Student: The site on this target, the HicB protein from Chroococcales, mixes acidic side chains with hydrophobic ones across strands, loops and helices. How can a nanobody cover the greasy parts while accommodating the charges beside them?

The target sequence is: MMKYKGYEAKIEYDEEDRLFFGRVINIKDVIVFDGLSVDELEQAFHEVIDEYLSDCQTLNKTPEKPISQLSSLMSGE

The starting nanobody is: QLQLVESGGGLVQAGGSMRLSCAASRNIIRYSVGWHRQAPGKQRELVAKIESYVTDYADSVKGRFTISRDNTKNTVYLQMNSLKVEDTAVYYCAARDRKTREDYWGQGTQVTVSS

Backbone model:
């Protein structure tokens, strides 16, 4: 499992497309990424998570958190 | 290699609703999938796109059309409400592999909106 900023992703190899792909797990939003190597895949993971968080901020949307309801309880600002 | 088949088109009265389906031959969760349309004598235009958690719509259909995805069925839908005569077109499903930039197209389904 890859982990970044509290998110986890499940990694699979796609034999048809000959690439690795990942999906962020334990959230409803679909966040996916891919890469031709493990290093490229990890970079893509960091980029899509950073983009997701930035998009949520721009759209005034609370980012989903995969494991803990503590983030939503604590987000009372 | 990726095959897309549209269905659900037909004739509908103005103000009515219709749902198009785009069935894919394999899992498409990592693709950018969209609906395009081409009216007679017009250029093909993007109508709606779903990529990851993001949807995007042409201004002409915002608030009336909804794109959605059922990954367990490898299917993308276009729900079209409040249809207008100007929505009459052939609707195409398209998918783009974000990594390779390769595009895949369906053969299209006719939507005809009568007044």
């Amino acid at each position: 499992m890859m982990k970044y900023k509290g998110y986890e992703a499940k990694i699979e190899y796609d034999e048809e497309d000959r690439l690795f792909f990942g999906r962020v797990i334990n959230i409803k939003d679909v966040i996916v990424f891919d890469g031709l190597s493990v290093d490229e895949l990890e970079q893509a993971f960091h980029e899509v998570i950073d983009e997701y968080l930035s998009d949520c901020q721009t759209l005034n949307k609370t980012p989903e958190k995969p494991i803990s309801q503590l983030s939503s309880l604590m987000s009372g600002e | 290699q990726l095959q897309l088949v549209e269905s659900g088109g037909g004739l509908v009265q103005a103000g009515g609703s219709m749902r198009l389906s785009c069935a894919a031959s394999r899992n498409i969760i990592r693709y950018s999938v969209g609906w395009h349309r081409q009216a007679p004598g017009k250029q093909r235009e993007l109508v709606a796109k779903i990529e990851s958690y993001v949807t995007d719509y042409a201004d002409s259909v915002k608030g009336r059309f909804t794109i959605s995805r059922d990954n367990t069925k490898n299917t993308v839908y276009l729900q079209m409400n409040s249809l207008k005569v100007e929505d009459t077109a052939v609707y195409y499903c398209a998918a783009r592999d974000r990594k390779t930039r390769e595009d895949y197209w369906g053969q299209g389904t006719q939507v005809t909106v009568s007044s």

Tutor: We can compare each variant with the baseline, meaning the best design so far. All structures and outcomes here are computed predictions, untested by experiment.

Student: Is predicted binding impaired by tyrosine in place of the binder's Arg26?

Tutor: Yes, it is impaired. Arg26, in CDR1, forms salt bridges with the target's Asp14, Glu16 and Asp17 and rests against Glu16. With tyrosine, the model cannot place the nanobody reliably, probably because a neutral ring leaves that acidic cluster without a countercharge. The starting design remains the baseline.

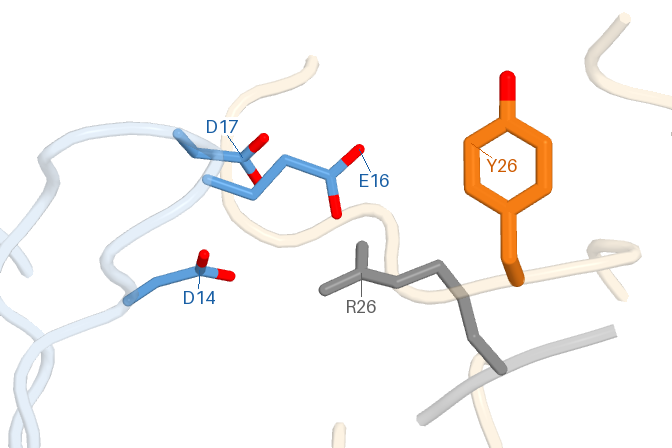
Tyrosine in place of binder Arg26, with the old side chain gray, the new one orange, and target Asp14, Glu16 and Asp17 blue. Throughout, dashed lines are the polar contacts of just the one model drawn; the text counts only contacts that most of the models share.

Student: In the model, does lysine in place of Arg30, together with arginine in place of Tyr53, tighten or loosen the complex?

Tutor: It loosens it. The binder's Arg30, in CDR1, pairs with target Asp17 and Asp34 while lying against Leu19 and Phe21. Its Tyr53, in CDR2, nestles among target Asp29, Ile31, Tyr52 and Asp55. The variant has no dependable pose, and we cannot assign the loss to either mutation alone.

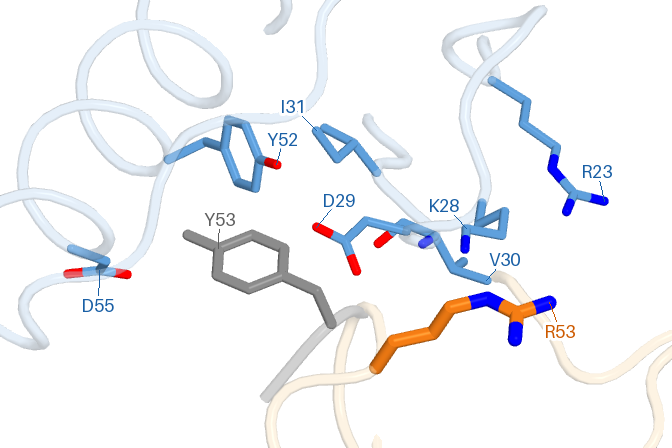
Arginine in place of binder Tyr53, overlaid on the baseline pose near target Asp29, Ile31, Tyr52 and Asp55.

Student: In which direction do histidine in place of Arg26 and leucine in place of Ser52 push predicted binding?

Tutor: Downward. Histidine is mostly neutral, so it is probably a poor partner for the acidic cluster. Leucine lacks the hydroxyl of Ser52, a CDR2 residue that hydrogen-bonds to the backbone of target Val30. Either change could matter, and the new contacts are too uncertain to read.

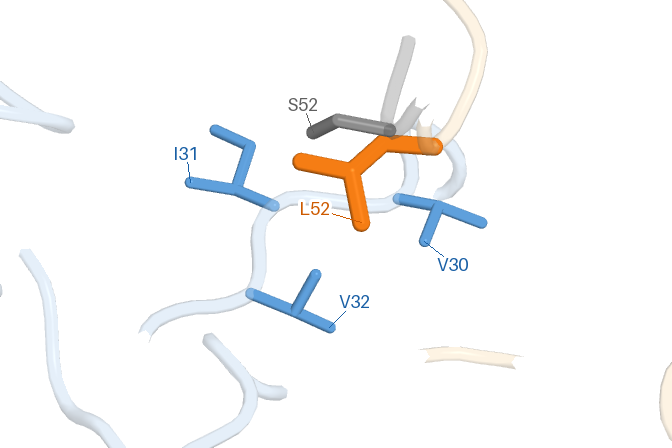
Leucine in place of binder Ser52, overlaid on the baseline pose near target Val30, Ile31 and Val32.

Student: Does the variant with phenylalanine in place of Ile29 retain less predicted affinity than the baseline?

Tutor: Yes, it retains less. Ile29, in CDR1, fits against the target's Arg23, Val30 and Val32. Phenylalanine is also hydrophobic, yet it yields no trustworthy complex, which suggests that shape matters here.

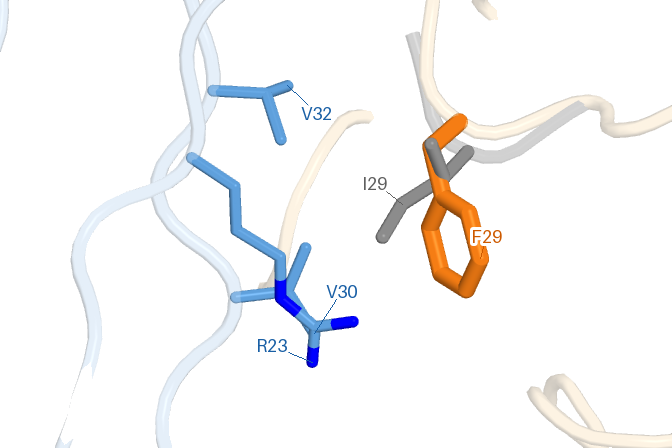
Phenylalanine in place of binder Ile29, overlaid on the baseline pose near target Arg23, Val30 and Val32.

Student: How about glutamate in place of Tyr53: better binder, worse binder, or equivalent?

Tutor: A worse binder, by prediction. Besides its packing, the tyrosine hydrogen-bonds to target Asp55 and to the backbone of target Tyr52. Glutamate removes the ring and would bring negative charge near the target's Asp29 and Asp55, which may be why no clear binding mode emerges.

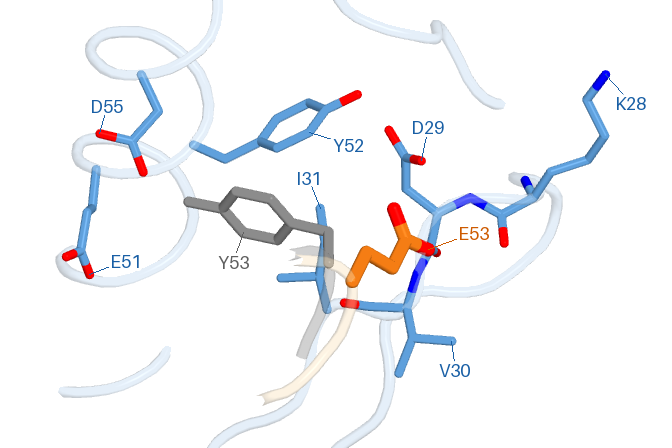
Glutamate in place of binder Tyr53, overlaid on the baseline pose near target Asp29, Ile31, Glu51 and Asp55.

Student: What is the expected outcome of isoleucine in place of Arg30 with alanine in place of Tyr31?

Tutor: Binding is likely impaired relative to the baseline. Both original CDR1 residues hold target Asp17, the arginine by a salt bridge and the tyrosine by a hydrogen bond. Neither new side chain can do that, although the model leaves their actual placement unresolved.

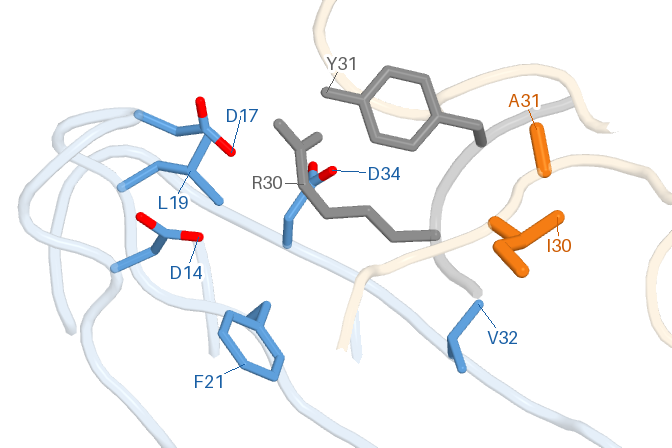
Isoleucine and alanine in place of binder Arg30 and Tyr31, near target Asp17, Leu19, Phe21 and Asp34.

Student: Is predicted binding impaired by proline in place of Ile29?

Tutor: Yes, it suffers. Proline restricts the backbone and has less reach than isoleucine, so it may distort CDR1 or give up the contacts with target Val30 and Val32. Without a reliable pose, that remains an inference.

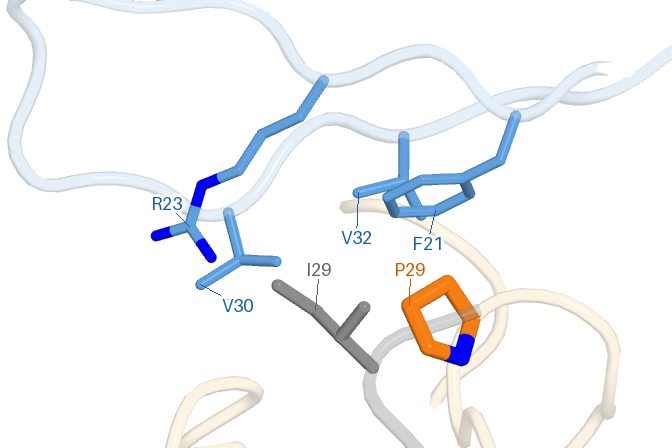
Proline in place of binder Ile29, near target Phe21, Arg23, Val30 and Val32.

Student: Do glycine in place of Arg30 and aspartate in place of Tyr31 tighten or loosen the modelled complex?

Tutor: They loosen it, and the nanobody has no settled position. Glycine removes the side chain that pairs with target Asp17 and Asp34, while aspartate would confront Asp17 with a like charge. Their effects cannot be separated here.

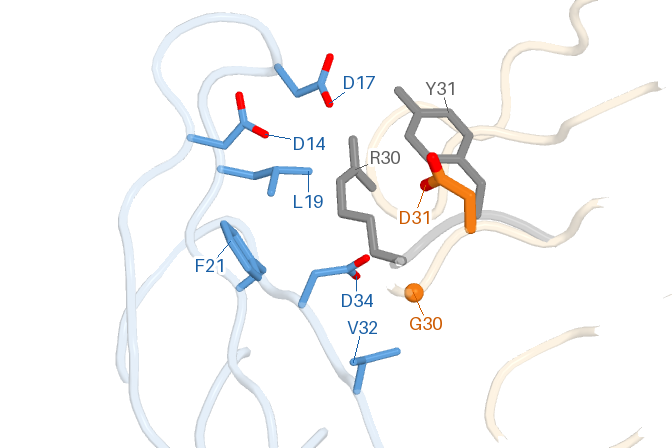
Glycine and aspartate in place of binder Arg30 and Tyr31, overlaid on the baseline pose near target Asp17, Phe21 and Asp34.

Student: Which way does glutamate in place of Tyr31 push predicted binding?

Tutor: Downward, so the starting design is still the baseline. The variant's geometry is uncertain, but this single mutation shows that position 31 matters in its own right. It plausibly trades the hydrogen bond to target Asp17 for repulsion.

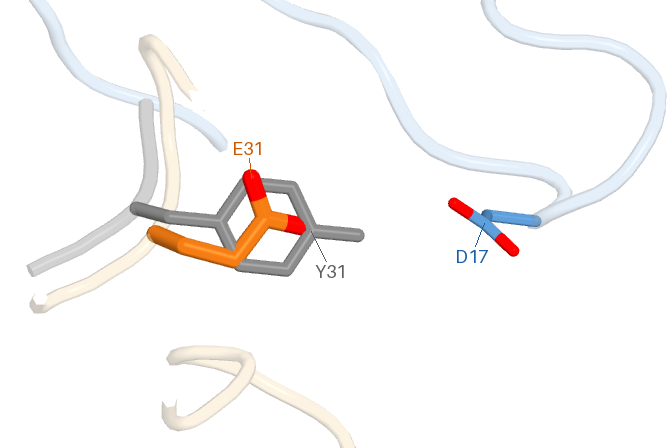
Glutamate in place of binder Tyr31, near target Asp17.

Student: Does the variant with tryptophan in place of Tyr53 retain less predicted affinity than the baseline?

Tutor: No, it holds more, and it becomes the baseline. Tryptophan keeps the packing against target Asp29, Ile31, Tyr52 and Asp55, the hydrogen bond to Asp55 and the backbone pairing with Val30. It also reaches the target's helical Val48 and Glu51. The broader ring's coverage seems to outweigh two lost hydrogen bonds to the target backbone, from this position to Tyr52 and from binder Ser52 to Val30.

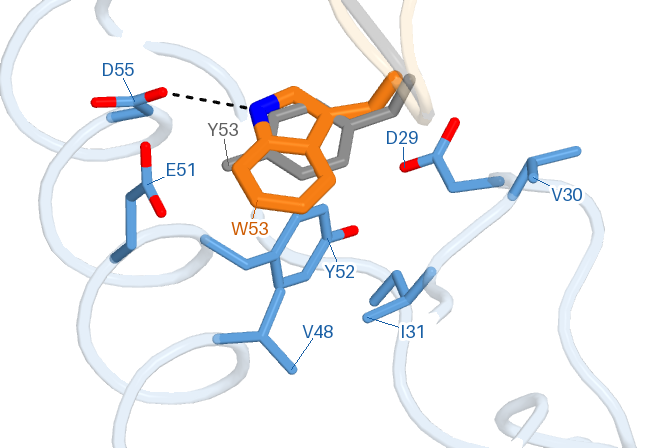
Tryptophan in place of binder Tyr53, near target Asp29, Ile31, Val48, Glu51, Tyr52 and Asp55.

Student: With leucine in place of Arg26, is the binder better, worse, or equivalent?

Tutor: It is predicted to be far worse, with no credible docked arrangement. Leucine cannot replace the salt bridges to target Asp14, Glu16 and Asp17. As with tyrosine at this position, the missing positive charge is the likely cause.

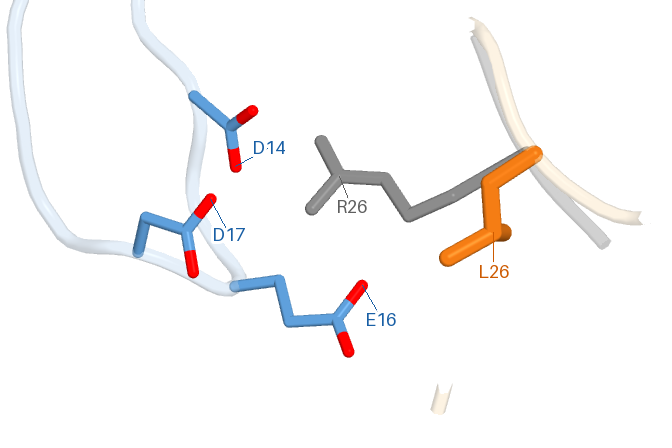
Leucine in place of binder Arg26, near target Asp14, Glu16 and Asp17.

Student: What should we expect from tryptophan in place of Ile29?

Tutor: Binding is likely weaker than the baseline's. The ring lies against target Phe21, Arg23 and Val32 but loses isoleucine's contact with Val30. Next door, binder Arg30 loses its contact with target Leu19 and its salt bridge to Asp34. Extra bulk here appears to disturb the neighbouring arginine.

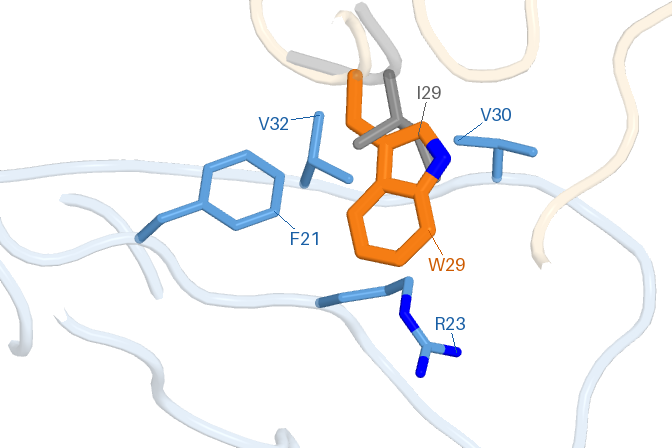
Tryptophan in place of binder Ile29, near target Phe21, Arg23, Val30 and Val32.

Student: Is predicted binding impaired by arginine in place of Lys99?

Tutor: Not at all; it is enhanced, and the mutation joins Trp53 in the baseline. Lys99, in CDR3, already forms salt bridges with target Asp34 and Glu40. Arginine keeps both and exchanges packing against Asp34 for a hydrogen bond to its backbone, while binder Arg30 stops packing against target Asp17. Since the charge is unchanged, the gain may come from the guanidinium group's ability to donate hydrogen bonds over a wider span.

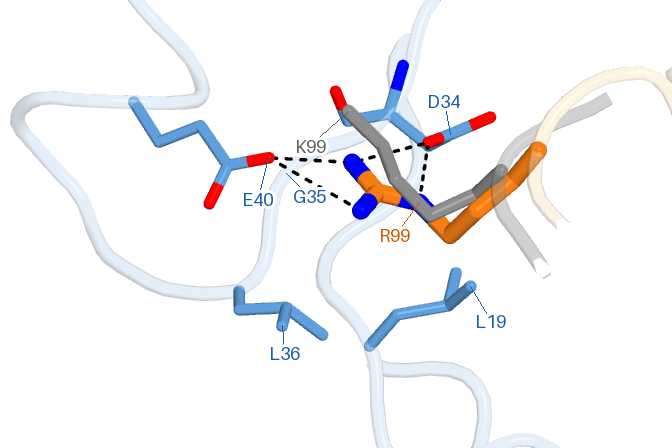
Arginine in place of binder Lys99, near target Asp34, Gly35, Leu36 and Glu40.

Student: In the model, does methionine in place of Arg30 tighten or loosen the complex?

Tutor: It loosens it. Methionine touches target Phe21, Val32 and Asp34, but the salt bridges to Asp17 and Asp34 are gone. Binder Arg99 also shifts, leaving target Asp34 and Glu40 for Asp14, Asp17 and Leu19. Those new contacts apparently do not repay the loss.

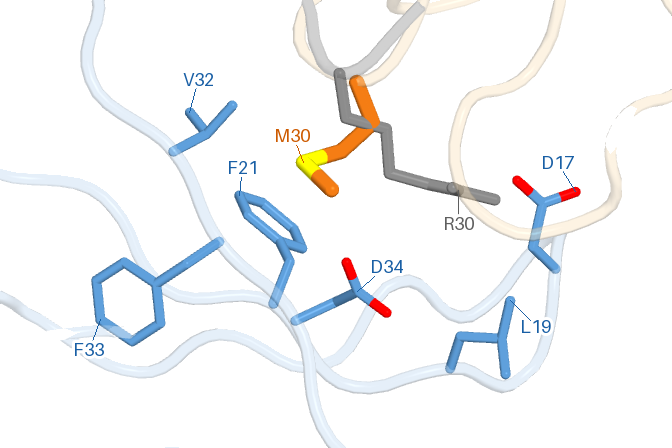
Methionine in place of binder Arg30, near target Asp17, Phe21, Val32 and Asp34.

Student: In which direction do arginine in place of Ser52 and histidine in place of Arg98 push predicted binding?

Tutor: Upward, and both enter the baseline. Ser52 only grazes target Val30 and Val32, whereas Arg52 lies along Val32 and Val48 and forms a salt bridge with Glu51. In CDR3, Arg98 just brushes target Val32, whereas His98 hydrogen-bonds to Asp34. Binder Arg30 also regains its packing against target Asp17. Both mutated positions become more engaged, so neither can take sole credit.

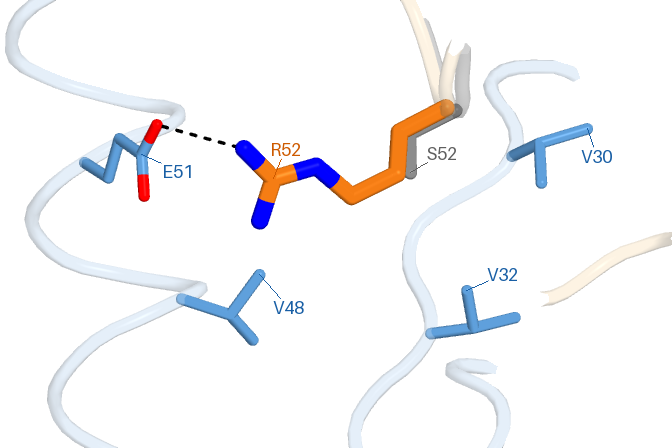
Arginine in place of binder Ser52, near target Val30, Val32, Val48 and Glu51.

Student: Does the variant with phenylalanine in place of Arg30 retain less predicted affinity than the baseline?

Tutor: Yes, far less. The ring contacts target Phe21, Val32, Phe33 and Asp34 but cannot form the salt bridges to Asp17 and Asp34. Binder Arg99 gains a bridge to target Asp17 while losing both its bonds to Asp34, and binder Arg52 comes off target Val32. Depriving Asp34 of both arginine partners is probably costly.

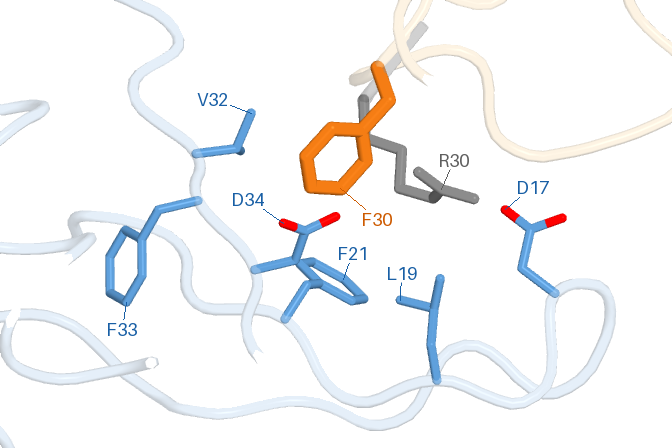
Phenylalanine in place of binder Arg30, near target Asp17, Phe21, Val32, Phe33 and Asp34.

Student: And leucine in place of Arg30: better binder, worse binder, or equivalent?

Tutor: A far worse binder in the prediction. Leucine sits against target Phe21 and Val32, again without the salt bridges. Binder Arg99 picks up contact with target Leu19 but loses its bridge to Glu40 and its hydrogen bond to the Asp34 backbone. Hydrophobic contact alone seems insufficient at position 30.

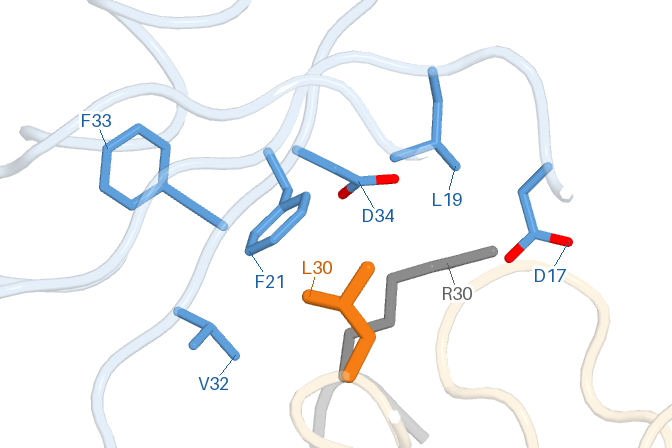
Leucine in place of binder Arg30, near target Asp17, Leu19, Phe21, Val32 and Asp34.

Student: Which design comes out best overall?

Tutor: The one carrying Arg52, Trp53, His98 and Arg99. It is predicted to bind far better than the start, and its interface is modelled with confidence.

Its sequence is: QLQLVESGGGLVQAGGSMRLSCAASRNIIRYSVGWHRQAPGKQRELVAKIERWVTDYADSVKGRFTISRDNTKNTVYLQMNSLKVEDTAVYYCAARDHRTREDYWGQGTQVTVSS

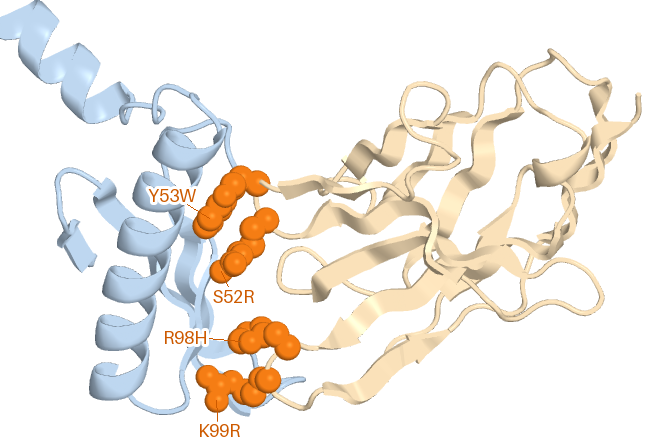
The final complex, with the target pale blue, the binder pale orange, and side chains that differ from the start as orange spheres.

Student: So what does this target want from a binder?

Tutor: The predictions favor arginines facing its acids: binder Arg26 at target Asp14, Glu16 and Asp17, binder Arg30 between target Asp17 and Asp34, and binder Arg99 at target Asp34 and Glu40. For packing, they favor a compact isoleucine at binder position 29 against the target's valines and a broad tryptophan at 53 against its helical surface. The binder's Arg52 and His98 are favored as a pair, adding polar contacts to target Glu51 and Asp34.

They argue against neutral replacements at binder position 26, hydrophobic ones at 30, aromatic rings or proline at 29, and acids at 31 or 53. Added hydrophobic surface appears to help only where it fits and leaves the target's acids their partners.